A tryptophan in a loop of the target, a DUF2188 domain-containing protein from Gammaproteobacteria, was the landmark of this site: it lay against the framework of a 124-residue nanobody.

Target sequence: MKASQTYQCIVKFDGAGFWTNTIQKQRATCTWSDKVAASRLAERLFGEDNAYITRMPAQAGDHEKRVESRWELSCGNPKEVACDG

Starting nanobody: EVQLVESGGGLVQPGGSLRLSCAASGFTGRLKSMSWVRQAPGKGLEWVAVILGRQGVTDYVDSVKGRFTISRDNAKKSLYLQMNSLRAEDTAVYYCARNDTSGYGRPDDGIDVRGQGTLVTVSS

In silico complex, binder last:
Amino acid sequence: MKASQTYQCIVKFDGAGFWTNTIQKQRATCTWSDKVAASRLAERLFGEDNAYITRMPAQAGDHEKRVESRWELSCGNPKEVACDG
Amino acid sequence: EVQLVESGGGLVQPGGSLRLSCAASGFTGRLKSMSWVRQAPGKGLEWVAVILGRQGVTDYVDSVKGRFTISRDNAKKSLYLQMNSLRAEDTAVYYCARNDTSGYGRPDDGIDVRGQGTLVTVSS
Repeated sequence: MKASQTYQCIVKFDGAGFWTNTIQKQRATCTWSDKVAASRLAERLFGEDNAYITRMPAQAGDHEKRVESRWELSCGNPKEVACDG
Repeated sequence: EVQLVESGGGLVQPGGSLRLSCAASGFTGRLKSMSWVRQAPGKGLEWVAVILGRQGVTDYVDSVKGRFTISRDNAKKSLYLQMNSLRAEDTAVYYCARNDTSGYGRPDDGIDVRGQGTLVTVSS
């Protein structure tokens, strides 16, 4: 069972767009939405039909480090079934 | 061939509501990541709302949060924008658009198809 396969994603803004940290040698960007950047990375990691994102709380120092948002990227609906792969 | 056709625009008083519709044809699967964008007179294109992926996570430009709601109906291949508490600054041509991941870094990042638009005028 792979119910616990998740990654922690950070999205930053660099003045020209939003960008994620690198996970499994992948990263993603979007010029107008931090959620889109996170969603794109989740889709690259888990596939289009299996990717879910959940917003995580901000942490101390995020503003100073230009962290726009934090996400848990998960395979499958986190309330239900983990991915088989 | 993918086509998007917007409807539902019109003239409305400040504080009023409109519901925009977008009919999609030529899609071979679900409507996944779709958005509404708008162009006010004499201005560039502004992103308004997006609905993402199979999960259906939504995001909005700050100026419309709490007033606009994006939704989709994959059975009908339709995208909607419920616009409440309309203001004069919401006056624009509204377009529905499909998001595509191939266009990273462009000003209209990830939009590969849009319709011809529907005009919303908010005026006394």

Numbering is sequential along each chain, without an antibody scheme. All structures and effects were computed, and none was measured by experiment.

That tryptophan, target W32, initially met binder W47 and V50. The binder's CDR2 lay across target K35, V36, Y52 and I53, while R30 and K32 in CDR1 paired with the acidic target patch of E48 and D49. In CDR3, Y104 rested on target R44. Each trial mutated the best binder so far, called the parent.

## Trial 1: D59W and T101Y

For binding to the target, D59W with T101Y was predicted to be harmful. In CDR2, D59 had hydrogen-bonded to target S33 and leaned on K35, despite the nearby negative charge of target D34. In CDR3, T101 had only grazed target R40. The variant could not be placed reliably, so crowding by the aromatic rings remained a guess.

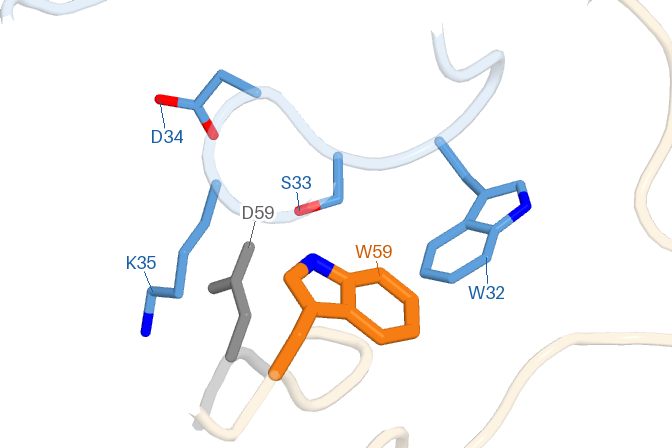
D59W beside target W32, S33, D34 and K35, with the old side chain gray, the new one orange and target residues blue. These views use one predicted model apiece and draw its polar contacts as dashes; only those that persist from model to model count as bonds in the text.

## Trial 2: Q55Y and D108I

Modelling Q55Y with D108I suggested much poorer binding. Binder Q55 had lain against target Y52 and I53, hydrogen-bonding to the latter's backbone, whereas D108 in CDR3 had no lasting contact. No dependable pose emerged, but tyrosine may have been unable to replace the glutamine amide.

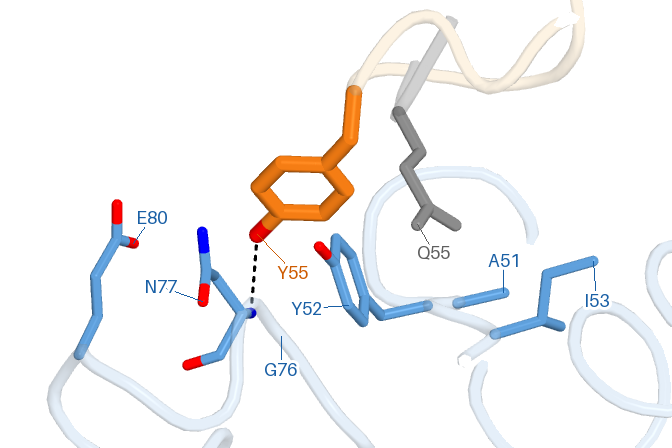
Q55Y near target A51, Y52 and I53.

## Trial 3: S33E and P107Y

The binder bearing S33E and P107Y outperformed the parent in the prediction. Neither old residue had engaged the target much. Now E33 in CDR1 formed a salt bridge with target R40, while Y107 in CDR3 covered target A16, G17, W19 and T29 and hydrogen-bonded to target D14. Charge pairing and aromatic packing could both have helped, and both mutations were carried forward.

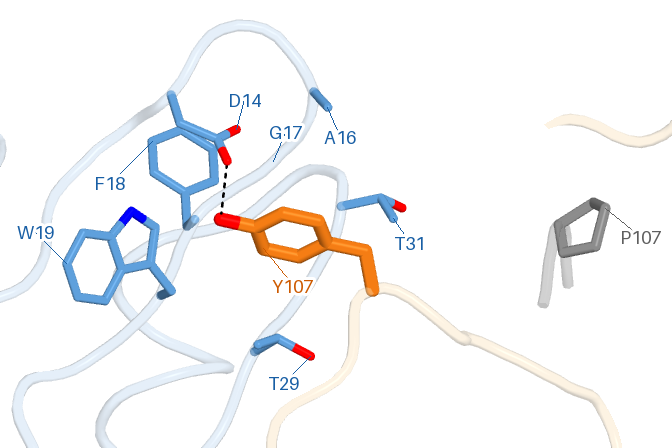
P107Y among target D14, A16, G17, W19 and T29, with the old binder laid onto the new pose.

## Trial 4: G53A and D59L

With G53A and D59L, the modelled complex seemed far more loosely bound, and its arrangement was uncertain. The backbone of binder G53 had hydrogen-bonded to target E43. Glycine permits backbone shapes that even alanine resists, and leucine cannot reproduce the bond from binder D59 to target S33, so either CDR2 change could have been responsible.

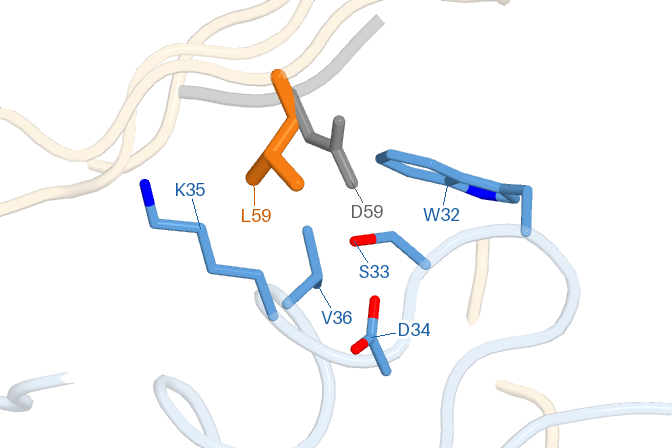
D59L beside target W32, S33, D34, K35 and V36.

## Trial 5: G53P and T101V

G53P with T101V was computed to be very harmful to binding. Binder G53 and T101 had bonded through their backbones to target E43 and R44, respectively. Proline's rigid ring may have distorted CDR2, although there was no trustworthy pose to confirm this.

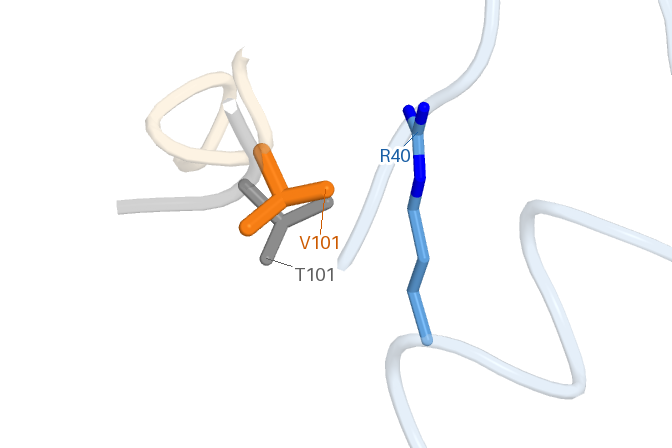
T101V near target R40.

## Trial 6: T58E and D59V

Evaluating T58E with D59V suggested much poorer predicted binding, with no settled pose. The backbone of binder T58 had bonded to target K35. Valine removed the neighbouring side chain's ability to bond to target S33, which perhaps outweighed any relief from repulsion by target D34.

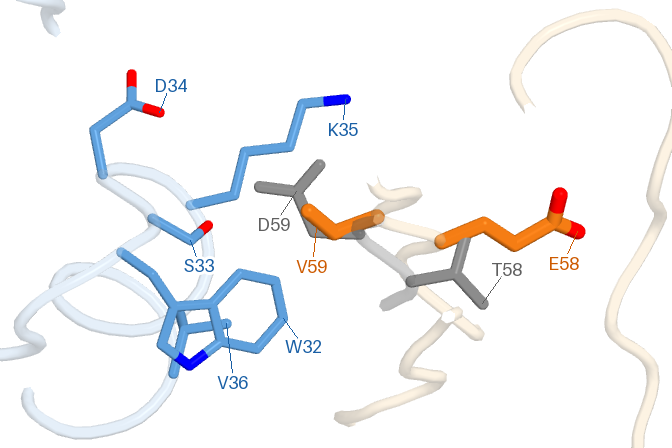
T58E and D59V beside target W32, S33, D34, K35 and V36.

## Trial 7: K32E and E33Y

The binder bearing K32E and E33Y was predicted to underperform the parent by a wide margin. Binder K32 had formed a salt bridge with target E48, where glutamate now set like charges together. Binder Y33 lay against target V36 and R40 but gave up the salt bridge to that arginine. New pairing of binder R54 with target E48 and D49 apparently could not compensate.

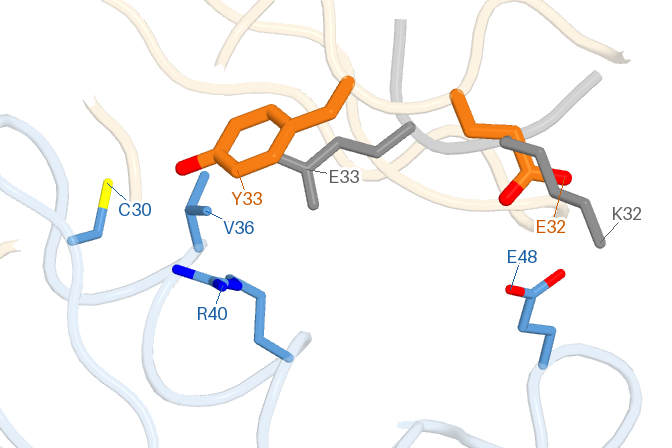
K32E and E33Y with target C30, V36, R40 and E48.

## Trial 8: L52R and Q55K

With L52R and Q55K, the computed complex seemed more loosely bound. Binder R52 kept leucine's contacts with target V36 and S39 and paired with target E43, but brought positive charge close to target R40. Binder K55 traded the bond to target I53 for bonds to Y52 and the D49 backbone. Binder G53 also lost target E43, so the new polar contacts may have cost the loop its fit.

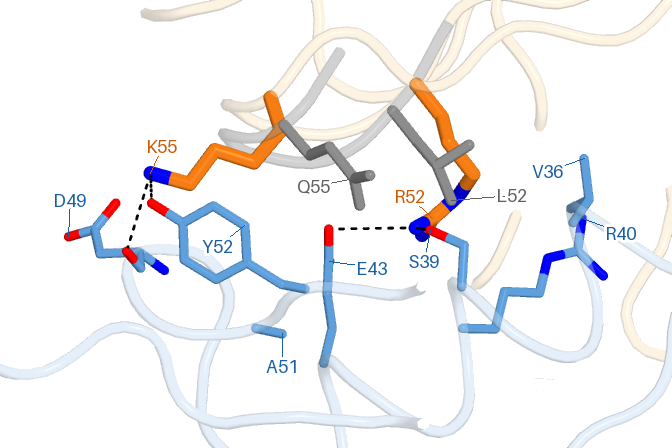
L52R and Q55K with target V36, S39, R40, E43, D49 and Y52.

## Trial 9: L52D and Q55W

For predicted binding, L52D with Q55W was very harmful, and no reliable pose was found. Aspartate probably suited target V36 less well than the nonpolar leucine had, while tryptophan lacked the amide with which binder Q55 had reached the target I53 backbone.

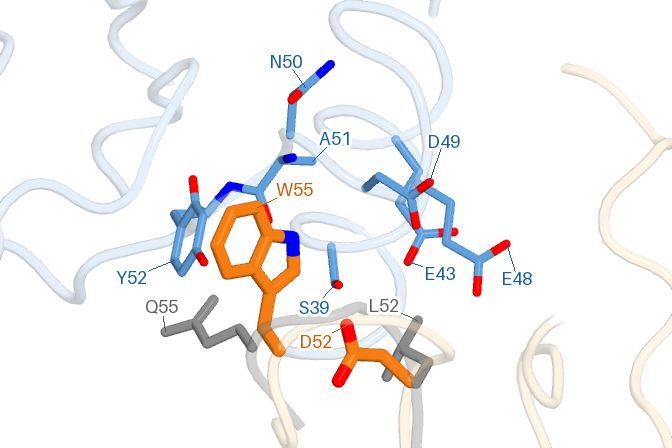
L52D and Q55W near target S39, E43, D49 and Y52, with the variant laid onto the parent's pose.

## Trial 10: T58I and D109R

Modelling T58I with D109R suggested essentially unchanged binding. Binder I58 kept the backbone bond to target K35. In CDR3, R109 gave up aspartate's hydrogen bonds to target T31 and its salt bridge with target R40, but binder D108 took over the bonds to T31. That handover may have masked the loss. The parent was retained.

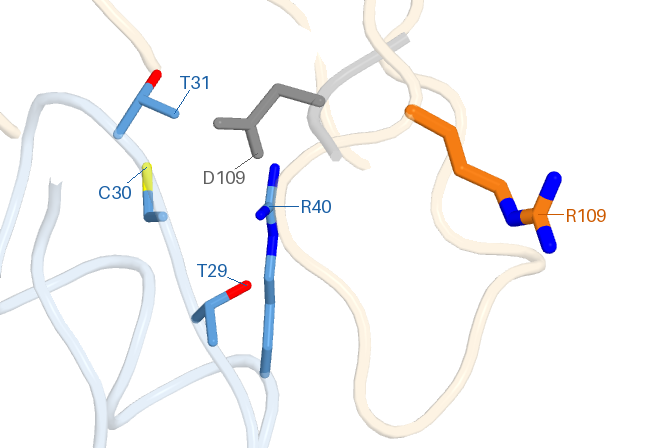
D109R near target T29, C30, T31 and R40.

## Trial 11: R106S and D108N

The binder bearing R106S and D108N performed like the parent in the prediction. Binder position 106 bonded to target T29 through its backbone, which serine also did, and position 108 made little contact before or after. Neither mutation was kept.

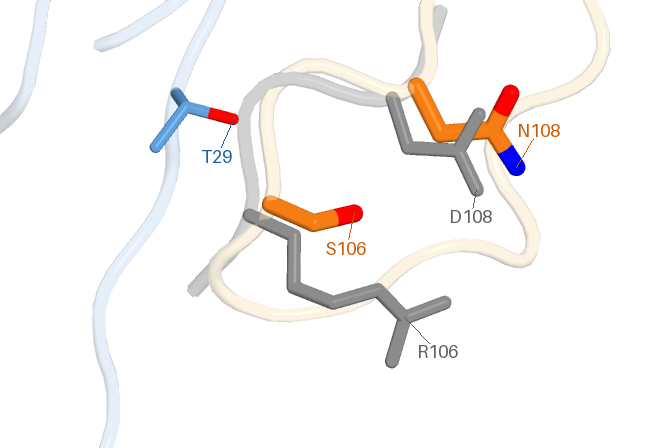
R106S and D108N beside target T29.

## Trial 12: T101D and G105H

With T101D and G105H, the modelled complex seemed more loosely bound. Binder D101 lost the backbone bond to target R44 and formed no salt bridge in return. Binder H105 merely brushed target R27 and T29, apparently adding bulk to CDR3 with little packing.

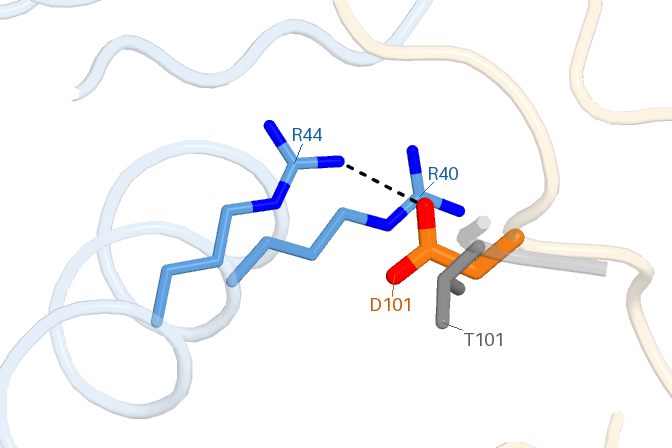
T101D near target R40 and R44.

## Trial 13: R30N and T101D

R30N with T101D was predicted to harm binding. The shorter, neutral N30 lost the binder's salt bridge to target D49, and binder D101 again failed to engage target R44. Aspartate thus looked unsuitable at 101, although it was never tested alone.

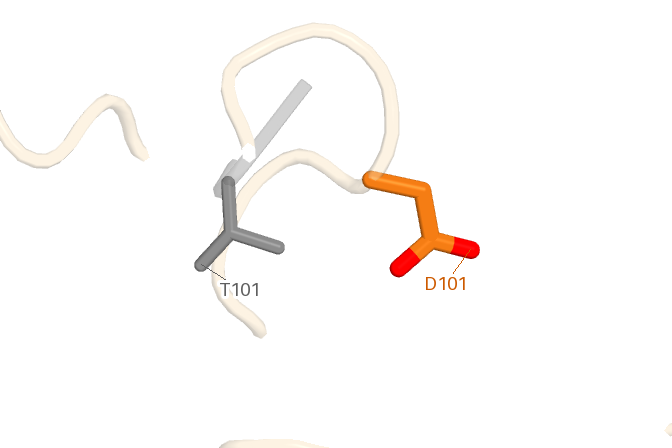
T101D with the old binder laid onto the new pose and no target residue within drawing range.

## Trial 14: V50A and Y107F

Modelling V50A with Y107F suggested better binding. The smaller framework residue A50 still touched target W32. Without the hydroxyl, binder F107 lost the bond to target D14, but its ring kept the other contacts and reached target C30 and T31, suggesting that the ring mattered more. Binder R54 gained a backbone bond to target E48 as binder K32 lost its salt bridge there. Both mutations entered the parent, their separate contributions unknown.

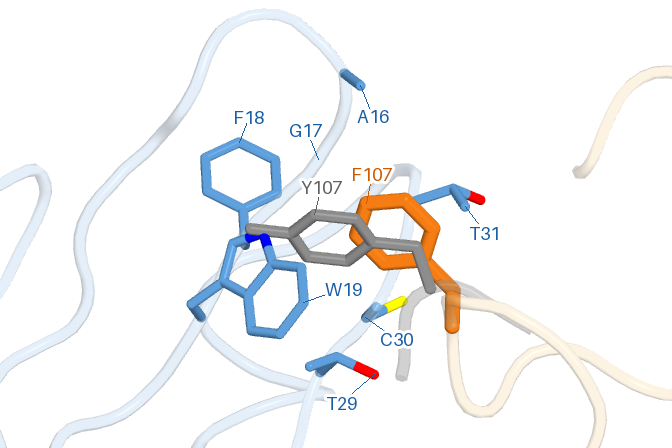
Y107F among target A16, G17, W19, T29, C30 and T31.

## Trial 15: G53S and R106Y

The binder bearing G53S and R106Y fell far below the parent in predicted binding. Binder S53 lost glycine's bond to target E43. In this parent, binder R106 had paired with target D14 and lain on W19, whereas tyrosine only skimmed target T29. Binder F107 also slipped off target W19, so both loops may have contributed.

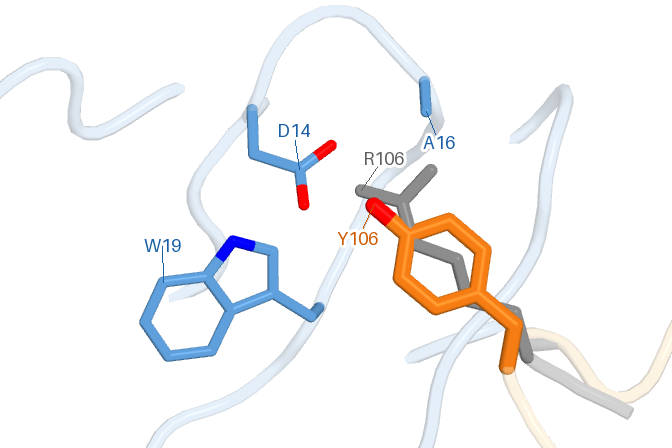
R106Y near target D14, A16 and W19.

## Trial 16: Y104R and R106D

With Y104R and R106D, the computed complex seemed more tightly bound. Binder D106 exchanged arginine's contacts for a salt bridge with target R27 and packing against T29, and binder F107 gained a backbone bond to that threonine. Binder position 104 had no persistent contact before or after, which pointed toward D106 without proving it. Both mutations were carried forward.

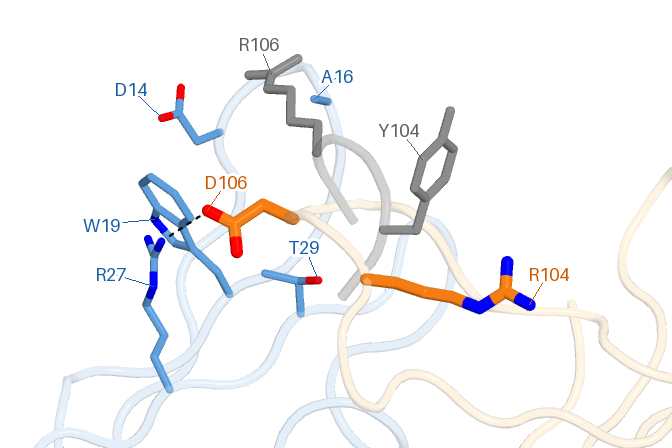
Y104R and R106D with target D14, A16, W19, R27 and T29.

## Trial 17: R104P and F107P

For binding to the target, R104P with F107P was predicted to be very harmful. Neither proline held a contact. The packing of binder F107 around target W19 vanished, and binder D106 lost target R27. Besides removing the ring, the mutations may have reshaped CDR3.

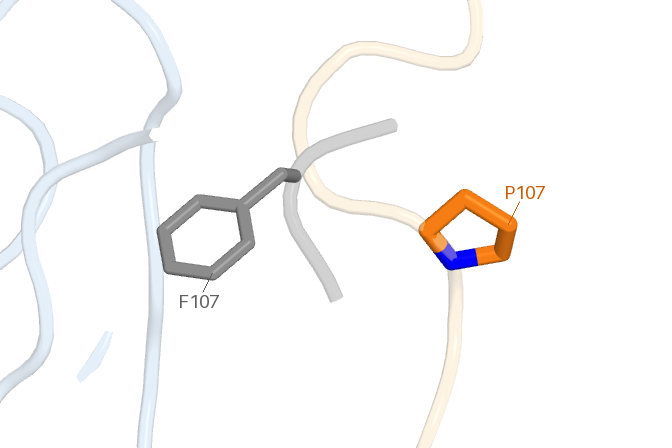
F107P with the old binder laid onto the new pose and no target residue near enough to draw.

## Trial 18: A50V and F107P

Modelling A50V with F107P suggested much poorer binding. Binder V50 met target W32 as it had in earlier parents, while binder P107 again left the patch around target W19 uncovered. The proline was therefore the likelier main cause.

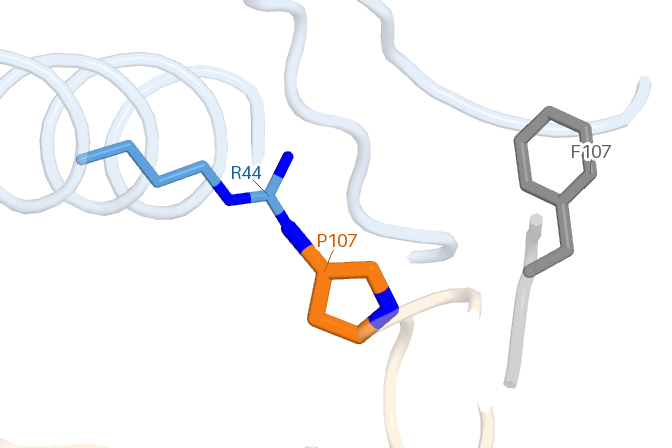
F107P with target R44, the old binder laid onto the new pose.

## Trial 19: G53K and D106T

The binder bearing G53K and D106T greatly underperformed the parent in the prediction. Binder K53 leaned on target E48 without a salt bridge and lost the backbone bond to target E43, while binder V57 came away from target S39 and I53. The neutral binder T106 lost the pairing with target R27. Either mutation could have driven the decline.

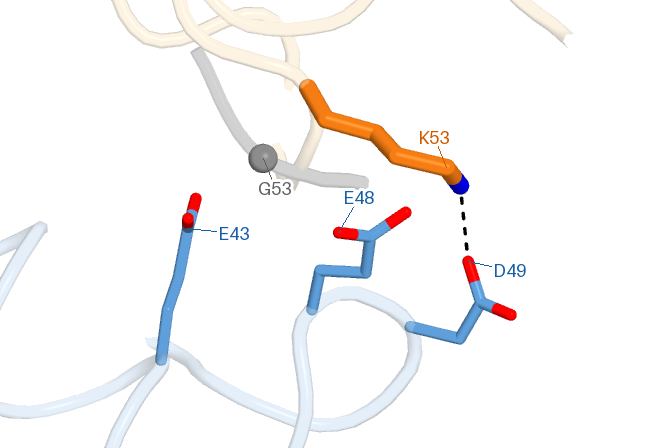
G53K near target E43, E48 and D49.

## The resulting design

The best design came from trial 16. It differed from the start by S33E, V50A, Y104R, R106D and P107F, was predicted to bind far better, and had a confidently modelled interface.

Final nanobody: EVQLVESGGGLVQPGGSLRLSCAASGFTGRLKEMSWVRQAPGKGLEWVAAILGRQGVTDYVDSVKGRFTISRDNAKKSLYLQMNSLRAEDTAVYYCARNDTSGRGDFDDGIDVRGQGTLVTVSS

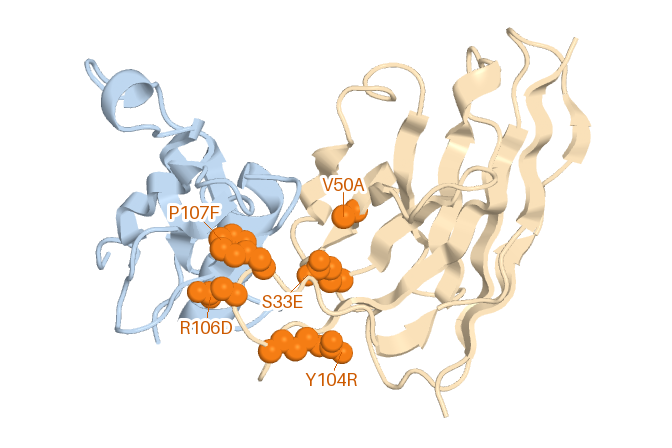
The final complex, with the target pale blue, the binder pale orange and side chains that differ from the start as orange spheres.

Because mutations came in pairs, preferences at single positions remained inferences. The predictions favored an aromatic ring at binder 107 against target A16, G17, W19 and T29, with acidic residues at binder 33 and 106 facing target R40 and R27. They also favored keeping binder R30 opposite target D49, T101 beside target R44, and an aspartate at 108 or 109 within reach of target T31. Nonpolar framework residues W47, A50 and V61 cradled target W32.

In CDR2, the predictions favored the original residues: leucine at 52 against target V36, glycine at 53 for the backbone bond to target E43, glutamine at 55 for the target I53 backbone, and aspartate at 59 for target S33. They argued against replacing binder G53, putting proline at 107, or adding acidic residues at 32, 52 or 101. Added charge appeared useful only where it reached an opposite charge without disturbing the surrounding loop.